Client: What is the target, and where does the binder sit?

Consultant: It is a transposase IS200-like domain-containing protein from the Bacteroidota/Chlorobiota group. The site is a mostly helical surface, with aromatic side chains flanked by charged ones.

Client: Here are the sequences, starting from a 93-residue minibinder.

Target: MSTRTNHYETNSVFFITFTCLNWLPLFENTNLYDFIYSWFNRLIKAGNKICGYVIMPNHLHFLIYIPANSPLLNTVIKEGKRFMAYEIIKRLEKEKRNNLLSALQKGVSEIERLKGKHHKVFETSSDIKRCYSNDIILQKLYYMHHNPVSKKWQLADDFVNYIHSSAGYYELNSRPLILLTHYQDVV

Starting binder: VSIFLANLPLEMSDDLQDRLAAIIRDVVADDEDGSISVMASLSNGTATAVLFHGDDHLERSFDAEGMSEDEIVDRFEDFLKAAAEEFKEQLAQ

Consultant: The binder lays its strands across target Phe35, Trp39, Phe83 and Tyr86, with Arg42, Lys45, Glu79, Arg82 and Lys90 around them. All structures and outcomes here are computed, with nothing measured. Every swap is in the binder, and each design is compared with the baseline, the best design so far.

Client: How does binding shift, if at all, with Ile3Glu + Met39Gln?

Consultant: Predicted binding shifts sharply downward, and no reliable pose emerges. In the baseline, binder Ile3 on the first strand hydrogen-bonds to target Arg42 through its backbone, while Met39 on the second rests against target Phe35, Phe83 and Tyr86. A polar glutamine probably suits that aromatic patch poorly, though either swap could be responsible.

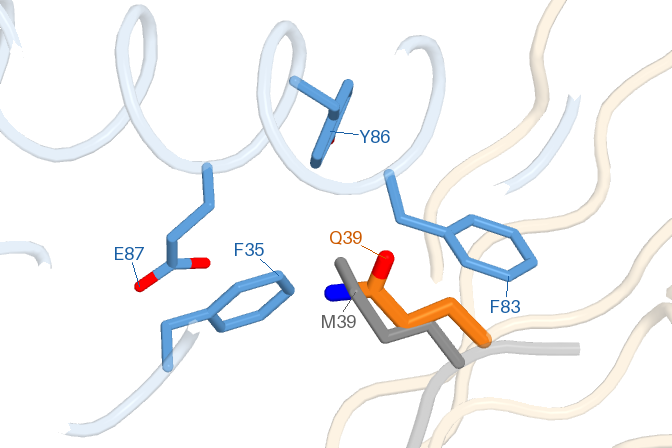
Met39Gln near target Phe35, Phe83, Tyr86 and Glu87, with the old side chain gray, the new one orange and target residues blue. Each close-up shows one of several predicted models, with close polar atoms joined by dashes; only those that persist from model to model count as bonds in the text.

Client: What does Ser2Ala + Ser37Ala do to the strength of the complex?

Consultant: It weakens it, by prediction. Binder Ser2 hydrogen-bonds to target Arg42 and Glu79, and Ser37, on the second strand, to Glu79. The alanines lose all these bonds, although Ala37 still touches target Phe83. Binder Asn7 also lets go of target Arg91. At least one of the hydroxyls seems useful.

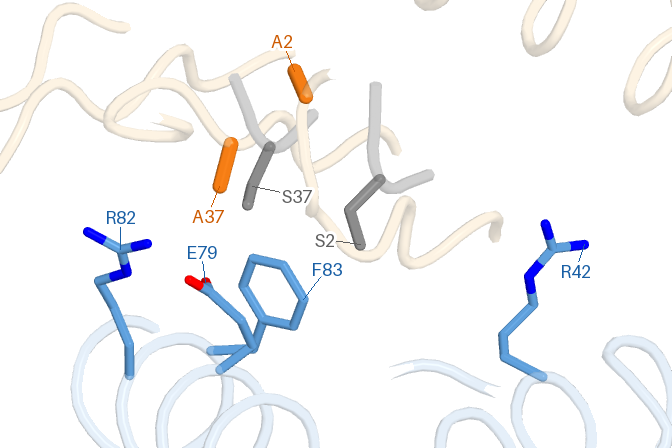
Ser37Ala and Ser2Ala with target Arg42, Glu79, Arg82 and Phe83.

Client: Evaluate Ser37Glu + Asn44Phe: better binder, worse binder, or equivalent?

Consultant: A worse binder, as modelled. Binder Glu37 gains a salt bridge to target Arg82, but trades the hydrogen bond to Glu79 for a close approach of two negative charges, which may outweigh the gain. In a binder loop, Asn44 only grazes target Lys94, and phenylalanine finds no lasting partner.

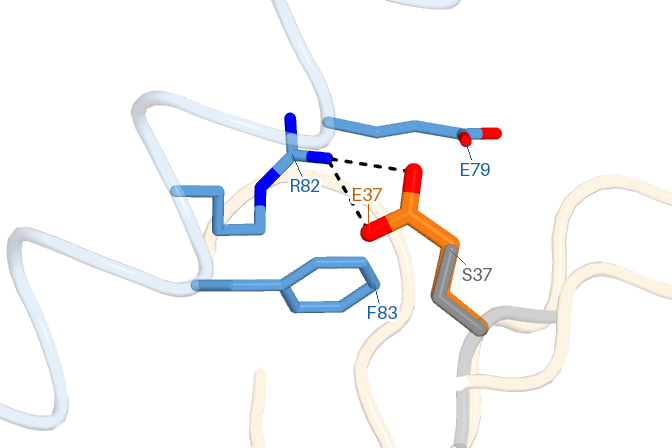
Ser37Glu with target Glu79, Arg82 and Phe83.

Client: Does Phe4Tyr + Val50Ile make the association less stable?

Consultant: Yes, it is predicted to be far less stable, with no dependable pose. Binder Phe4, on the first strand, nestles among target Phe35, Ser38, Trp39, Arg42 and Phe83, where an added hydroxyl may be hard to accommodate. Val50, on the third strand, touches target Tyr86, so isoleucine's extra bulk could also matter.

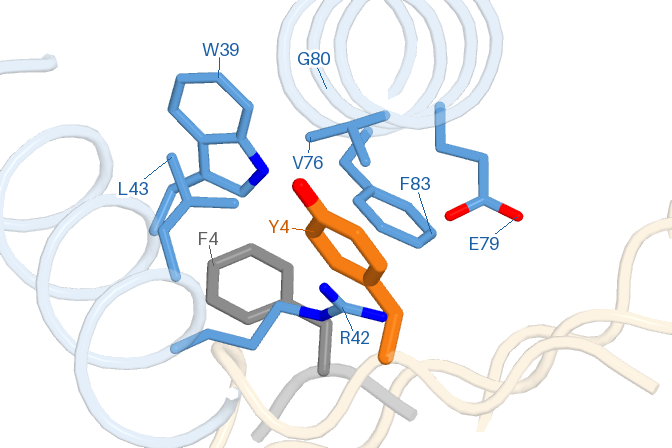
Phe4Tyr laid onto the baseline pose, near target Trp39, Arg42, Glu79 and Phe83.

Client: Which way does binding move with Leu5Val + Ala82Val?

Consultant: Upward in the prediction, and this becomes the baseline. Neither binder position, 5 on the first strand or 82 on the second helix, holds a steady target contact before or after, and binder Ser2 even loses its bond to target Arg42. The contacts don't explain the gain; better packing within the binder is one possibility.

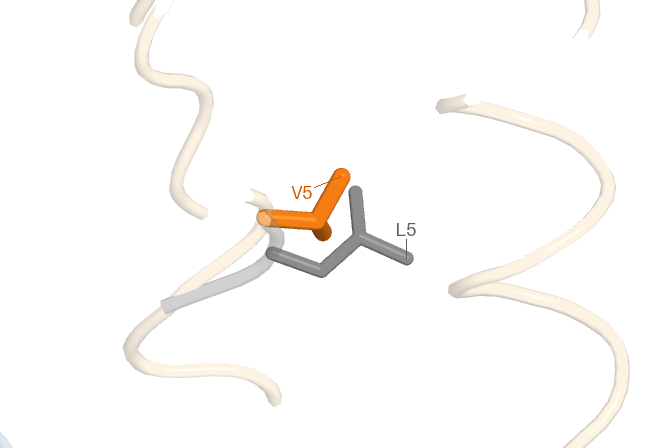
Leu5Val, with no target residue near enough to draw.

Client: How does Asn7Tyr + Glu59Val affect the strength of the complex?

Consultant: It greatly weakens the modelled complex, leaving the pose uncertain. Binder Asn7, in a loop, hydrogen-bonds to target Glu87 and Arg91 in the baseline. Glu59, on the fourth strand, hydrogen-bonds to target Tyr86 and forms a salt bridge with Lys90. Valine can do neither, and tyrosine is much bulkier than asparagine, so both swaps are suspect.

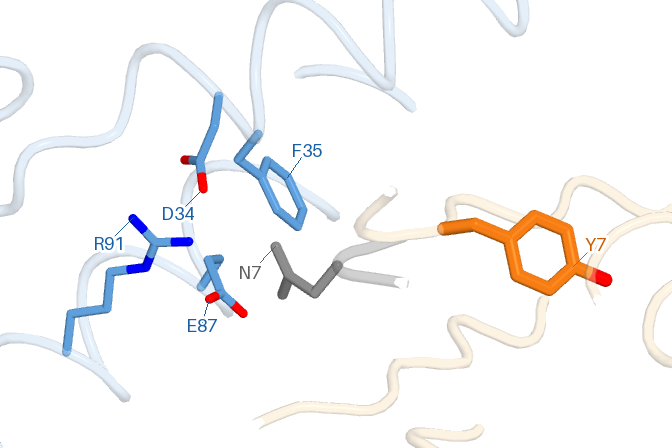
Asn7Tyr laid onto the baseline pose, near target Asp34, Phe35, Glu87 and Arg91.

Client: Is Phe4Met + Glu59Tyr better, worse, or equivalent?

Consultant: Far worse by prediction, with no trustworthy placement. Methionine replaces the binder ring that sits among the target's aromatics with a flexible chain, and tyrosine removes the charge that pairs with target Lys90. The damage may come from disturbing two separate attachment points together.

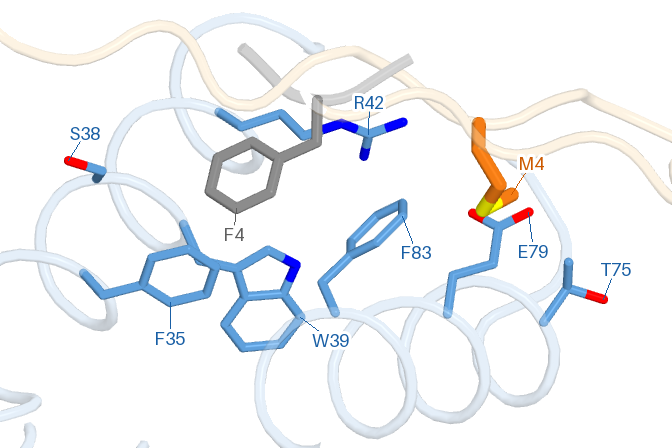
Phe4Met laid onto the baseline pose, near target Phe35, Trp39, Arg42 and Phe83.

Client: Is the association less stable with Ser2Asp + Ile3Lys?

Consultant: Yes, its computed stability falls steeply. Binder Ser2's bond to target Glu79 and Ile3's backbone bond to Arg42 both vanish, and neither new residue keeps a steady contact. Binder Asn7 loses target Glu87 too. Each new charge replaces a residue bonded to a target side chain of that same sign, so repulsion is plausible.

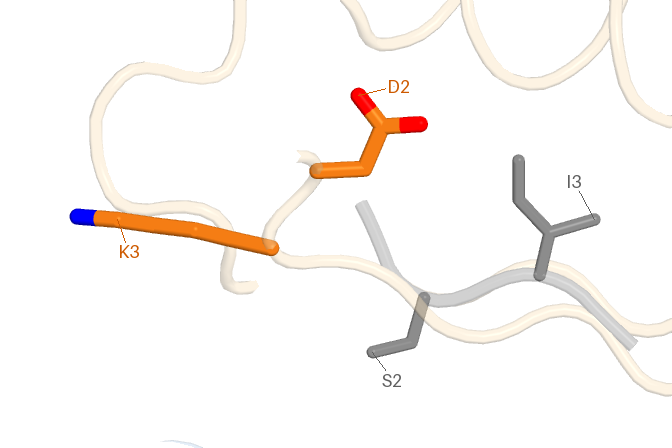
Ser2Asp and Ile3Lys, with the old binder laid onto the new pose and no target residue near enough to draw.

Client: Does binding shift with Ser2Thr + Phe4Asn?

Consultant: It shifts far downward in the model. Binder Thr2 leans on target Glu79 and Phe83 without serine's hydrogen bond. Asn4 only brushes target Arg42 and Phe83, and binder Ile3 loses its backbone bond to Arg42. A small polar amide probably cannot fill the space phenylalanine occupies.

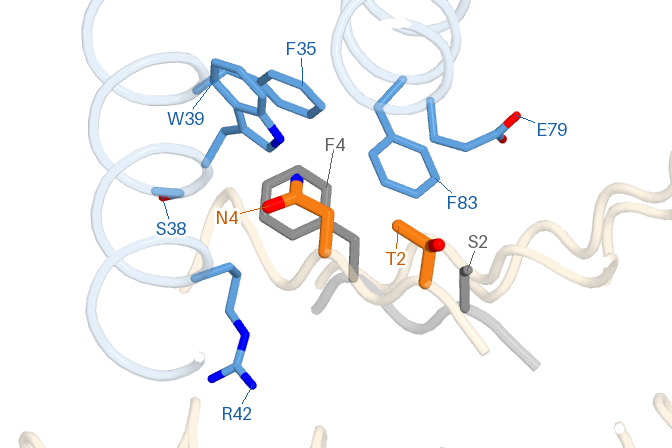
Phe4Asn and Ser2Thr with target Phe35, Trp39, Arg42, Glu79 and Phe83.

Client: What happens to the strength of the complex with Ile3Phe + Phe52Ile?

Consultant: It is predicted to weaken severely, and no convincing pose forms. Binder Phe52, on the third strand, lies against target Arg82, Phe83 and Tyr86, and a branched isoleucine may not replace that flat surface. Ile3's bond to target Arg42 uses the backbone, but a larger side chain might still disturb it.

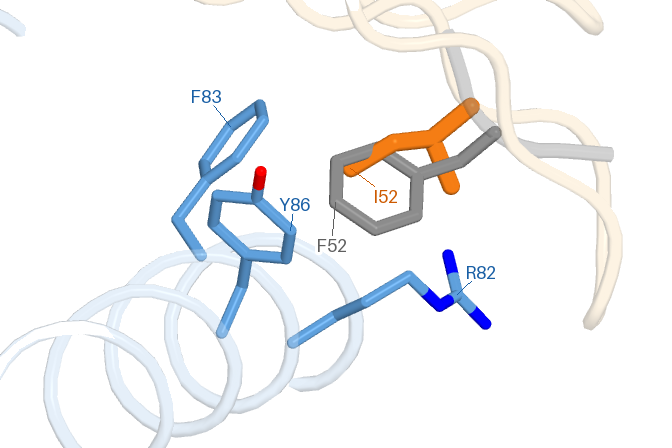
Phe52Ile with target Arg82, Phe83 and Tyr86.

Client: How do you rate Pro9Ala + Leu20Met: better, worse, or equivalent?

Consultant: A better binder, by prediction, and the new baseline. Binder Ala9 just grazes target Asp34, where proline has no steady contact, and position 20, on the first helix, has none either way. Nearby, binder Leu8 now settles against target Phe35, and Asn7 gains a backbone bond to target Ser38 while losing Glu87. Binder Ser2 still touches target Glu79 but stops hydrogen-bonding to it. Removing the rigid proline may let the loop fit better, though Met20 could contribute.

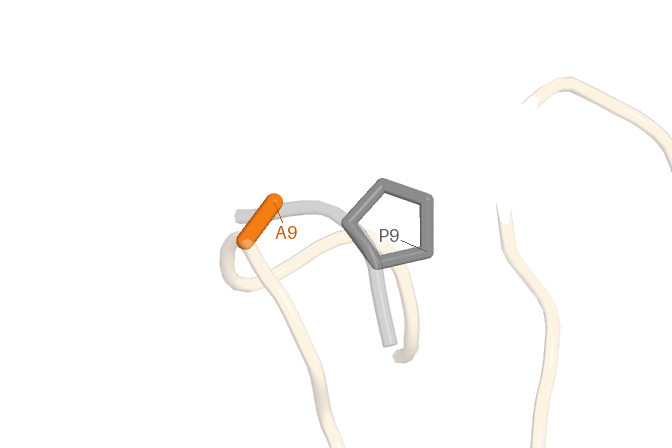
Pro9Ala, with no target residue near enough to draw.

Client: Does Ala6Ser + Met39Ile destabilize the association?

Consultant: Yes, greatly, according to the prediction, and the pose is unresolved. Binder Ala6, in a loop, only skims target Phe35 and Ser38, whereas Met39 spans target Phe35, Phe83 and Tyr86. Isoleucine is hydrophobic too, but shorter and branched, so shape may matter here. The serine's share is unknown.

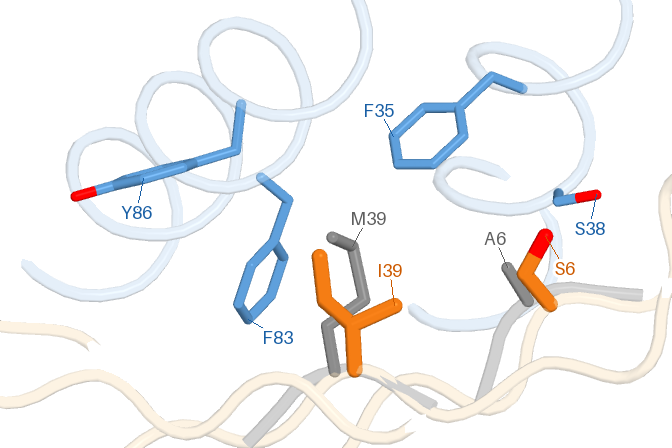
Met39Ile and Ala6Ser with target Phe35, Ser38, Phe83 and Tyr86.

Client: Can you tell me how binding shifts with Leu8Asn + Ser37Val?

Consultant: Expected binding drops sharply, with no credible pose. In this baseline, binder Leu8 rests on target Asp34 and Phe35, while Ser37 hydrogen-bonds to both target Glu79 and Arg82. The swaps put a polar group against a ring and a greasy one between two charges, both likely mismatches.

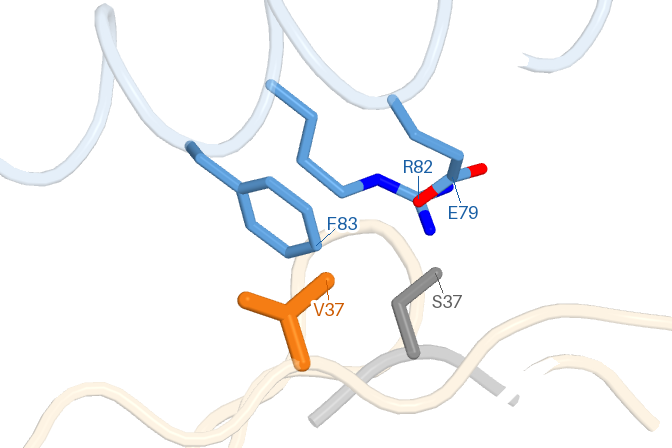
Ser37Val laid onto the baseline pose, near target Glu79, Arg82 and Phe83.

Client: What does Ile3Leu + Phe4Trp do to the complex's strength?

Consultant: It weakens it greatly in the model. Yet binder Leu3 keeps the backbone bond to target Arg42, Trp4 touches the same target residues as phenylalanine, and Ser2 regains its bond to target Glu79. Binder Asn7 loses target Ser38, however, and Met39 loses Tyr86. The bigger ring may nudge its neighbors out of place.

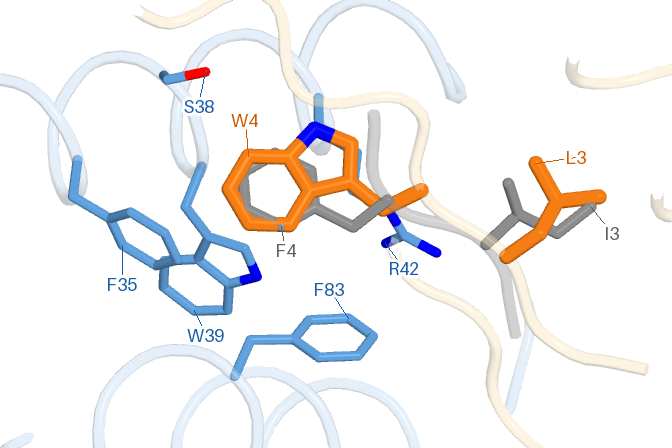
Phe4Trp and Ile3Leu with target Phe35, Ser38, Trp39, Arg42 and Phe83.

Client: Evaluate Phe4Leu + Asp18Ser: better, worse, or equivalent?

Consultant: A much worse binder, as computed. Binder Leu4 reaches target Phe35 and Phe83 but misses Ser38, Trp39 and Arg42. On the binder's first helix, serine gives up Asp18's salt bridge with target Lys45, and Ser37 also loses its bond to target Arg82. Reduced packing and the missing charge probably both cost something.

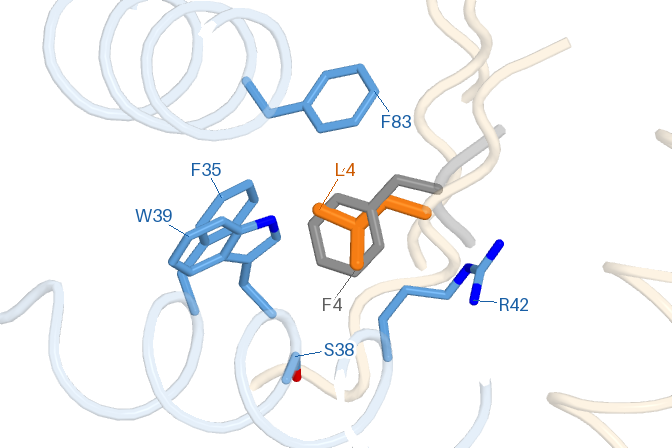
Phe4Leu with target Phe35, Ser38, Trp39, Arg42 and Phe83.

Client: Does Phe4Met + His57Asp make the association less stable?

Consultant: Yes, it is predicted to be less stable. Binder Met4 keeps most of phenylalanine's partners but not target Arg42, and Asp57, on the fourth strand, hardly reaches target Tyr86, where histidine packs. Binder Ile3 and Ser37 lose their bonds to target Arg42 and Arg82. New links, including binder Ala9 to target Asp34 and binder Asp18 to Arg42, don't compensate. Since Met4 holds a pose here, its earlier, larger drop may owe something to Glu59Tyr, although the baseline differs.

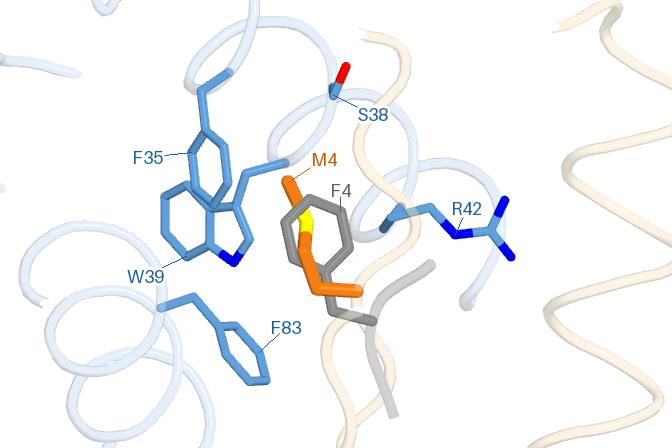
Phe4Met with target Phe35, Ser38, Trp39, Arg42 and Phe83.

Client: How does binding shift with His57Leu + Glu59Asp?

Consultant: Downward, in the prediction. Binder Leu57 still lies against target Tyr86, Asp59 keeps the hydrogen bond to Tyr86 and the salt bridge with Lys90, and Ser2 regains its bond to target Glu79. These contacts don't account for the decline. The shorter acid or the missing ring might fit less well.

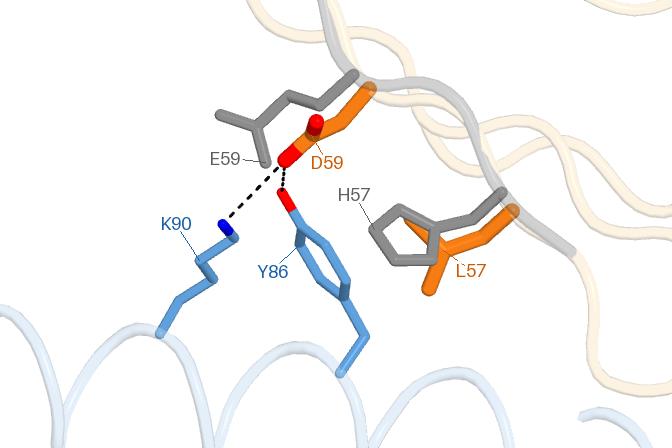
Glu59Asp and His57Leu with target Tyr86 and Lys90.

Client: What does Ser37Asn + Met39Leu do to the strength of the complex?

Consultant: It weakens the predicted complex drastically, with no reliable pose. Asparagine can hydrogen-bond, but may be too large for binder Ser37's place beside target Glu79 and Arg82. Leucine, like isoleucine, may lack methionine's reach across target Phe35, Phe83 and Tyr86.

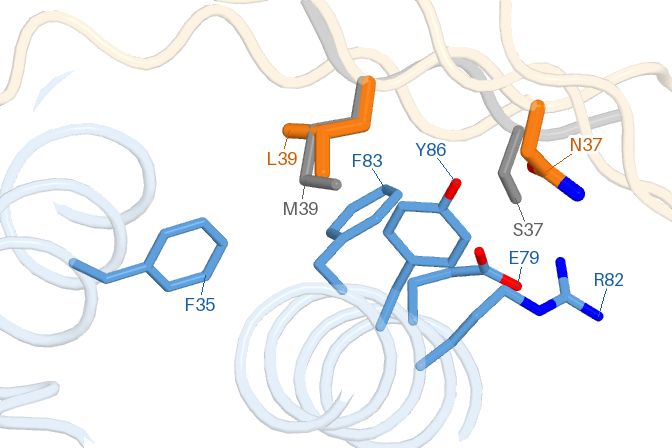
Met39Leu and Ser37Asn laid onto the baseline pose, near target Phe35, Glu79, Arg82, Phe83 and Tyr86.

Client: Which design comes out best overall?

Consultant: The one carrying Leu5Val + Ala82Val + Pro9Ala + Leu20Met. It is predicted to bind far better than the start, with a confidently modelled interface.

Final binder: VSIFVANLALEMSDDLQDRMAAIIRDVVADDEDGSISVMASLSNGTATAVLFHGDDHLERSFDAEGMSEDEIVDRFEDFLKVAAEEFKEQLAQ

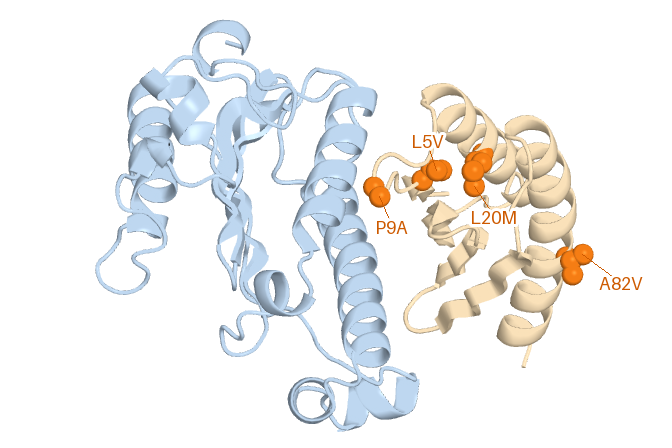
The whole final complex, with the target pale blue, the binder pale orange and side chains that differ from the start as orange spheres.

Client: So what does this target want from a binder?

Consultant: The predictions favor a closely fitted hydrophobic center over target Phe35, Trp39, Phe83 and Tyr86. On the binder, that means phenylalanine at 4 and 52 and a long, unbranched methionine at 39, supported by Leu8, Val50 and His57.

Around that center, they favor a small hydroxyl at binder 37 for target Glu79 and Arg82, and acids at binder 18 and 59 for target Lys45 and Lys90. Binder Ile3, Asn7 and Gly54 add backbone bonds to target Arg42, Ser38 and Arg82, respectively.

They disfavor resizing the central side chains or making them polar, placing an acid near target Glu79, and removing the salt bridges. Swaps come in pairs throughout, so each single preference is an inference. Both predicted gains come from hydrophobic swaps at positions with little or no target contact, which suggests keeping the central contacts and refining the structure that supports them.